Target, a PpiC domain-containing protein from Pseudomonadota: MAPGDHSLPIQSGSGFHIIRLNEVRGVEPVLEDQMRIRHILLRPNELMDAPAVRQRLTGLRDDILAGDEFAAVARSVSEDPVSAADGGDLGWTPRGVFVPEFEQVIDTLEIGQLSLPFETRYGWHIAELLETRTHDTTDEVRELQCVERVRASKMEEEQMLWLRRLRDEAFVEIRL

Starting design, a 67-residue minibinder: QRHLSLYQQFQRAIEAAKDAPGQLKDEEEVERYKEDLRRKFPLMGGKQGRLMERTLEALEEAVRRRQ

Modelled complex:
Amino acid sequence: MAPGDHSLPIQSGSGFHIIRLNEVRGVEPVLEDQMRIRHILLRPNELMDAPAVRQRLTGLRDDILAGDEFAAVARSVSEDPVSAADGGDLGWTPRGVFVPEFEQVIDTLEIGQLSLPFETRYGWHIAELLETRTHDTTDEVRELQCVERVRASKMEEEQMLWLRRLRDEAFVEIRL
Amino acid sequence: QRHLSLYQQFQRAIEAAKDAPGQLKDEEEVERYKEDLRRKFPLMGGKQGRLMERTLEALEEAVRRRQ
Repeated sequence: MAPGDHSLPIQSGSGFHIIRLNEVRGVEPVLEDQMRIRHILLRPNELMDAPAVRQRLTGLRDDILAGDEFAAVARSVSEDPVSAADGGDLGWTPRGVFVPEFEQVIDTLEIGQLSLPFETRYGWHIAELLETRTHDTTDEVRELQCVERVRASKMEEEQMLWLRRLRDEAFVEIRL
Repeated sequence: QRHLSLYQQFQRAIEAAKDAPGQLKDEEEVERYKEDLRRKFPLMGGKQGRLMERTLEALEEAVRRRQ
């Protein structure tokens, strides 16, 4: 949003600022489809090749369907350092952010459904779709935009200081 | 909520990487940093994966120019 809703030519009143519309600005939230997923990752290695890893994941899936707690299994065996301690939970994630192999499997799941073992470039997985939602991410988007503006300003300031330093160094050499 | 999602952790890691060149001494430290980031976020694909790779390339270039 133009934070300065008070000075932009497209804003106007109160009717709000808008078209006036509401202008205008800020008038439309940023909505995003999100999903909440948990998964277990196992990677083939010298002791356990891909078919063996896939078969191990099939067994874990069967155990979970028979009553084992997914989160406890993930904490015990998952090799994903980001999510294992959280029971495999990846948290709320926008749709379309994961690698295609992962997204394609998730797209086939109903809420509460646990996938068959599947492969990505990073290893083998089973995954469960926990929830979906449409989330208003307007504040998060604005915050990220603000961080980028601050970084750009700091980069410009650092470049100016660097250039000033080079000029001062050259000046000193000339005078010496 | 105090626990960050994988995606939020990724976003923060990308921002940190943009500020990291001053923290890295040479190309060896850069390669370790790149490996660590790739190992932590292997599930990020599409535009997010490309963003990560561009960010790491910029970090590598910034360190190289300082040397």

The site has three parts. At its centre is a largely nonpolar patch formed by target L90, P94, V97, F98, V99 and F102, met by binder Y7 and the binder loop at positions 42 to 45. To one side lie target D80, V82 and Y122. Elsewhere, a target helix presents E148 and R151, which form salt bridges with binder K18, E15 and D19. All structures and binding effects here are computed, and only experiments could confirm them.

Each variant is compared with the template, the best design up to that point.

## Variant 1: P42Y/Q48E

If P42Y/Q48E is engineered into the binder, the target is predicted to find it a tighter partner. Binder P42 rests against target Y122 and forms a backbone hydrogen bond with it. Tyrosine keeps both interactions and also reaches target D80, adding packing and a hydrogen bond. Binder L43 gains contact with target L90, while E48 lies against target V97 as glutamine did. The tyrosine is the likelier source of the gain, though neither edit is tested alone. Both enter the template.

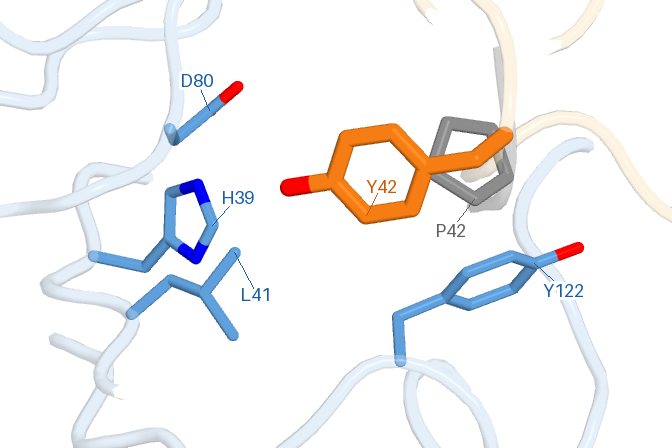
P42Y beside target H39, L41, D80 and Y122, with the old side chain gray, the new one orange and target residues blue. These views use one predicted model apiece and draw its polar contacts as dashes; the description keeps to bonds found in a majority of the models.

## Variant 2: Y42E

In the Y42E variant, predicted recognition of the target is far poorer than in the template. No reliable bound arrangement emerges, so any explanation is an inference from the old contacts. Glutamate gives up the ring that lies against target Y122 and would bring a negative charge close to target D80.

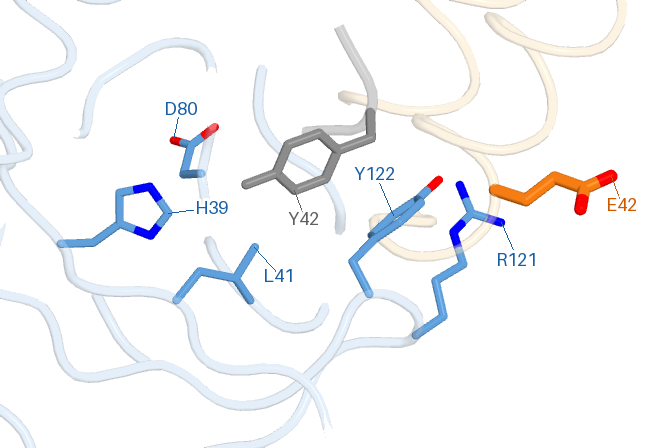
Y42E laid onto the template's pose, with target H39, L41, D80, R121 and Y122.

## Variant 3: L43F/M44K

Predicted binding strength for L43F/M44K is much lower than for the template, and the binder cannot be placed with confidence. In the template, loop residue L43 fits among target L90, F98 and F102, with a backbone hydrogen bond to V99, and its neighbour M44 covers target V97 and F98. Phenylalanine may crowd the first site, or lysine may bring a charge into the nonpolar second one.

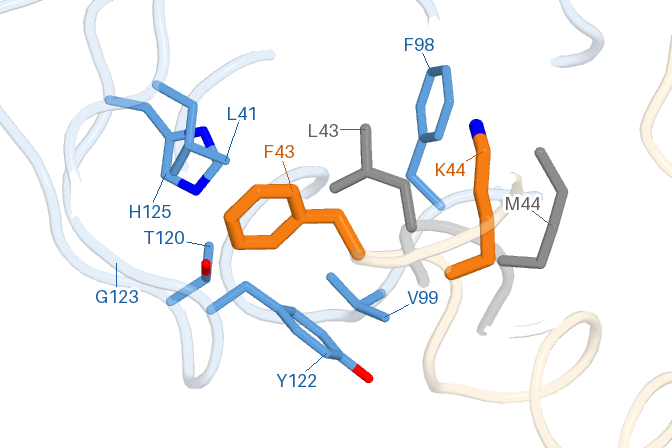
L43F/M44K laid onto the template's pose, with target L41, F98, V99, Y122 and H125 among the residues drawn.

## Variant 4: E48D

Given E48D, the variant is expected to fall far short of the template, and its position on the target is uncertain. In the binder's third helix, both glutamate and the original glutamine touch target V97. Aspartate keeps the charge but is one methylene shorter, so reach may matter here. It also suits helices less well. The one contact at stake hardly explains so large a drop.

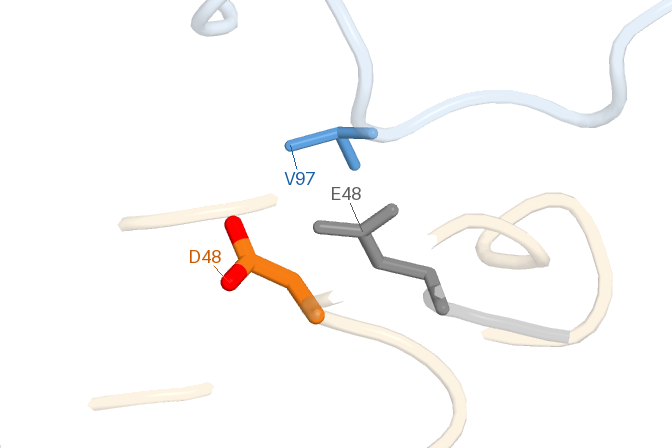
E48D beside target V97.

## Variant 5: E15Q/D19L

With E15Q/D19L, the binder is predicted to bind much less tightly, and no dependable complex is found. E15 and D19 sit a turn apart on the binder's first helix, each forming a salt bridge with target R151. The edits remove both charges and put a nonpolar side chain near the arginine. Their separate effects cannot be told from this variant.

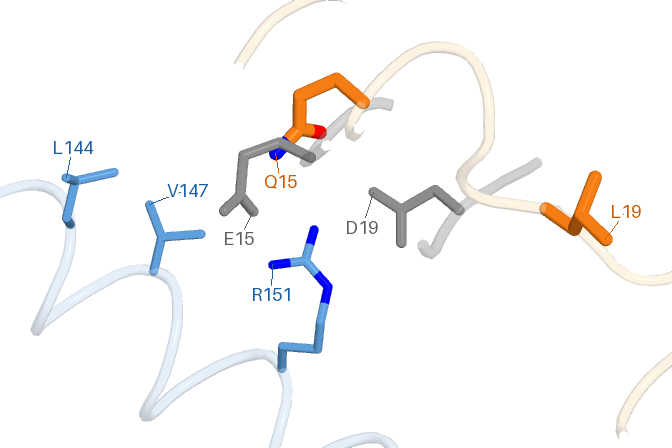
E15Q/D19L laid onto the template's pose, with target L144, V147 and R151.

## Variant 6: Y42R/L43K

If Y42R/L43K is introduced, the target is expected to find the binder a far looser partner, with no clear way of docking. Arginine might in principle pair with target D80, but it gives up tyrosine's ring against Y122. Lysine would face target L90, F98 and F102, where shedding the water around a charge is costly. Either edit could be responsible.

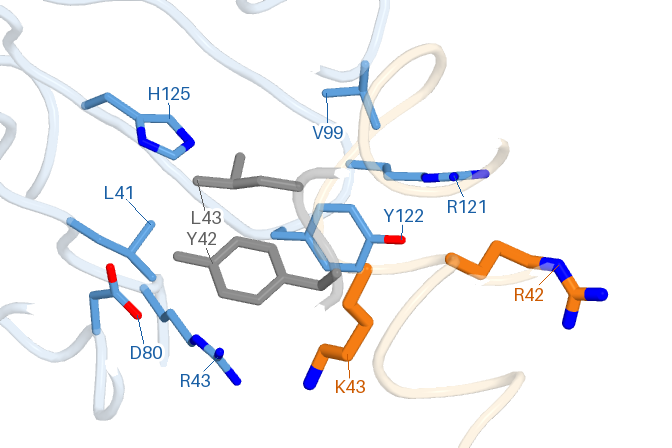
Y42R/L43K laid onto the template's pose, with target L41, D80, V99, Y122 and H125 among the residues drawn.

## Variant 7: D19I

In the D19I variant, computed recognition is much poorer than in the template, and the binding geometry is unresolved. Binder E15 is retained, so an edit at position 19 is enough to cause a large loss. Isoleucine removes a salt bridge with target R151, but it is also branched and wholly nonpolar. It may simply be a poor fit for these polar surroundings.

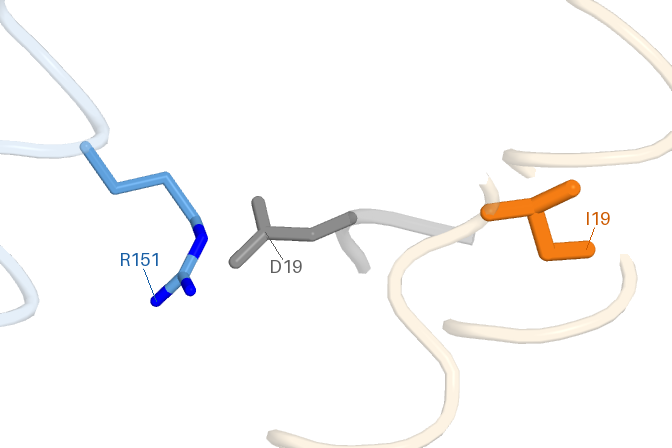
D19I laid onto the template's pose, with target R151.

## Variant 8: Y42H

Binding strength for Y42H is computed to be far lower than for the template, again without a trustworthy placement. Histidine is aromatic and can form hydrogen bonds, but it is shorter and more polar than tyrosine. It may neither reach target D80 nor offer Y122 the nonpolar surface that both tyrosine and proline provide.

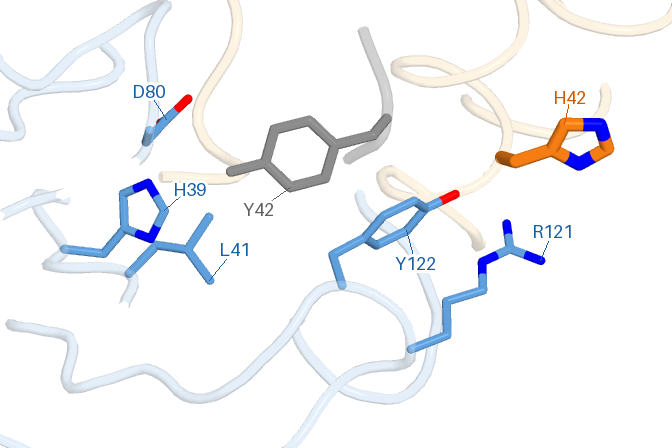
Y42H laid onto the template's pose, with target H39, L41, D80, R121 and Y122.

## Variant 9: L6I/G45L

Given L6I/G45L, the variant is predicted to fall well below the template, and no convincing bound model results. Binder L6, in the first helix, contacts target V82 and L90 and makes a backbone hydrogen bond with L90. Isoleucine branches closer to the backbone and could disturb that fit. Binder G45 makes a backbone hydrogen bond with target V97, a close approach that may leave no room for leucine. The two effects are not separated.

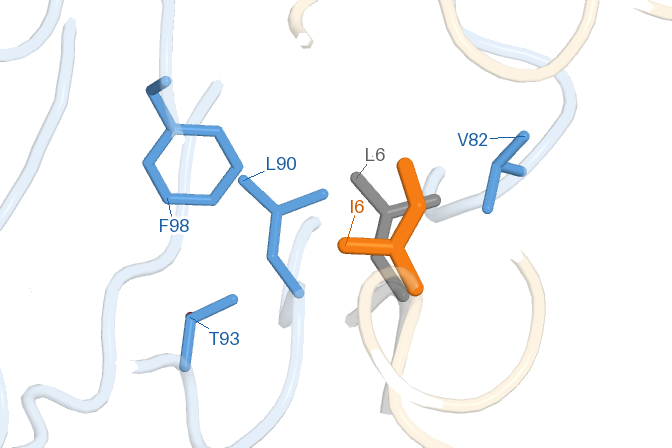
The L6I edit, with target V82, L90, T93 and F98.

## Variant 10: Y7F

With Y7F, the binder is predicted to bind more tightly. Phenylalanine, in the first helix, touches the same target residues as tyrosine: T93, P94 and V97. The binder shifts on the target, and its L6 loses packing against target L90. These contacts do not explain the gain, though dropping a hydroxyl may make the ring cheaper to bury against a mostly nonpolar surface. Y7F joins the template.

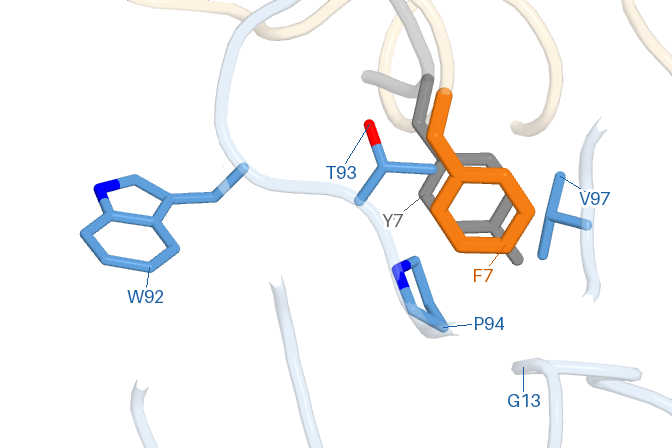
Y7F with target G13, W92, T93, P94 and V97.

## Variant 11: R39S

If R39S is built into the binder, the target is expected to find it about as good a partner as before. R39, in the binder's second helix, has no consistent contact with the target, and serine only grazes target P81. As the binder repositions, its L6 regains target L90 and its Y42 loses the backbone hydrogen bond to target Y122. These changes may offset each other. The template keeps R39.

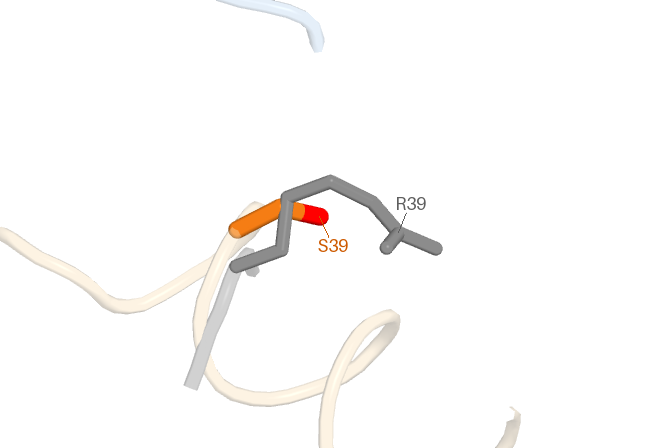
R39S, with no target residue close enough to be drawn.

## Variant 12: R2Y/D19N

In the R2Y/D19N variant, predicted recognition is poorer than in the template. Near the binder's N-terminus, R2 brushes target D86, whereas tyrosine finds no lasting contact. Binder D19 lies against target R151 in this template, and asparagine only skims it. Binder L6 recovers contact with target L90, but two peripheral contacts weaken, and either could account for the loss. Neither edit is kept.

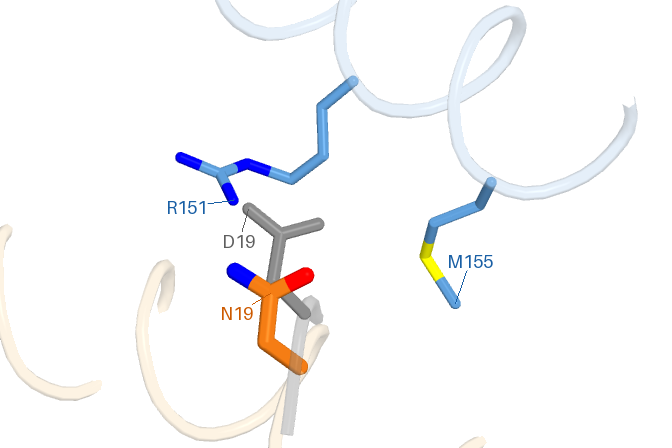
The D19N edit, with target R151 and M155.

## Variant 13: L37F/M44F

Binding strength for L37F/M44F is predicted to be higher than for the template. Binder M44 currently contacts only target V97, while phenylalanine spans V97 and F98, plausibly covering the nonpolar patch better. Position 37, in the second helix, stays clear of the target with either residue, though it could act through the binder's own packing. Neither edit can take sole credit.

The gain comes despite a shift that costs binder L6 its backbone hydrogen bond to target L90, and binder K40 its contact with target V82. Both edits enter the template.

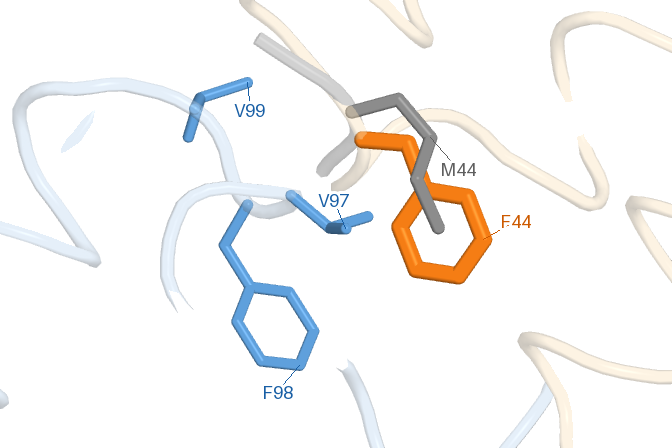
The M44F edit, with target V97, F98 and V99.

## Variant 14: D19Q/R65E

Given D19Q/R65E, the variant is expected to roughly equal the template. Position 65, in the binder's third helix, makes no regular target contact before or after. The binder shifts, and its positions 15 and 19 both lose their salt bridges to target R151. E15 also moves away from the like-charged target E148, which may compensate. The bridges thus seem dispensable in this setting, suggesting that the losses with isoleucine and leucine at position 19 involve more than missing charge. The template is unchanged.

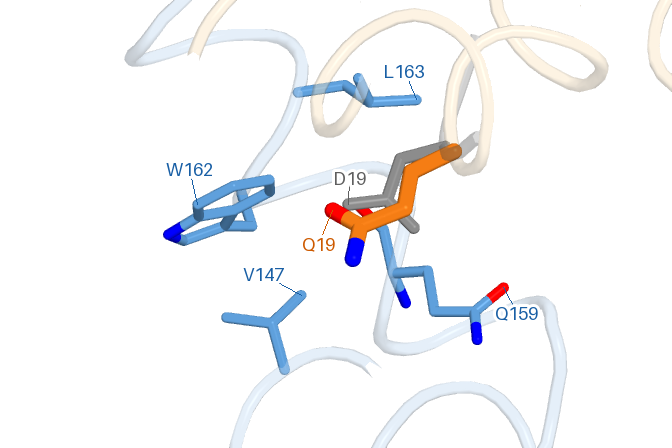
D19Q with the template laid onto the new pose, showing target V147, Q159, W162 and L163.

## Variant 15: L6A

With L6A, the binder is predicted to bind less tightly. Alanine loses leucine's contact with target V82, but touches target L90 and restores the backbone hydrogen bond there. Binder K40 and F41 now meet target V82, and binder Y42 meets target L41, while binder E15 loses a backbone hydrogen bond with target R151. The new contacts evidently do not compensate, perhaps because leucine buries more nonpolar surface. L6 stays.

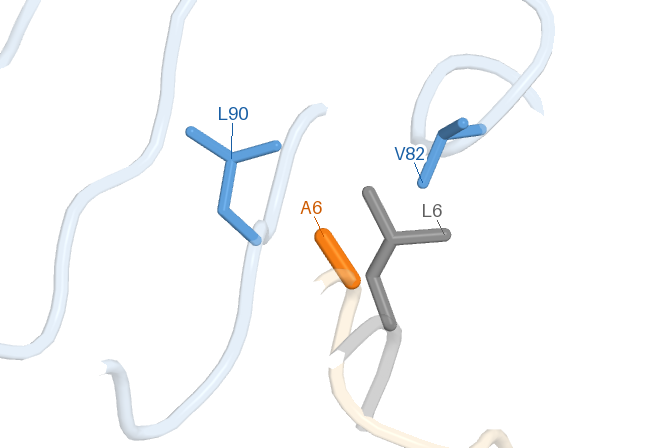
L6A with target V82 and L90.

## What the target wants

The best design is variant 13, which carries Y7F/L37F/P42Y/M44F/Q48E. It has a confidently modelled interface and is predicted to bind far better than the starting design.

Final sequence: QRHLSLFQQFQRAIEAAKDAPGQLKDEEEVERYKEDFRRKFYLFGGKEGRLMERTLEALEEAVRRRQ

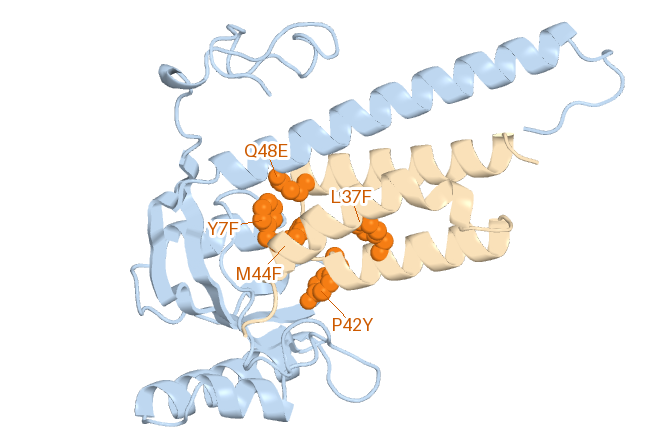
The whole final complex, with the target pale blue, the binder pale orange and side chains that differ from the start as orange spheres.

The predictions favor nonpolar coverage of the central patch: binder F7 against target T93, P94 and V97, L43 against L90, F98 and F102, and F44 against V97 and F98. Backbone hydrogen bonds from binder L43 and G45 hold this loop to the target. Beside the patch, they favor leucine at binder position 6 against target V82, tyrosine at 42 to span target D80 and Y122, and a long polar side chain at 48. Near target R151, polar residues at binder positions 15 and 19 fare best, although the salt bridges are not always needed.

The predictions argue against glutamate or histidine at binder position 42, shorter side chains at 6 or 48, and branched nonpolar residues at 19. Lysine at 43 or 44, phenylalanine at 43, arginine at 42, isoleucine at 6 and leucine at 45 also call for caution, though each is tested only alongside another edit.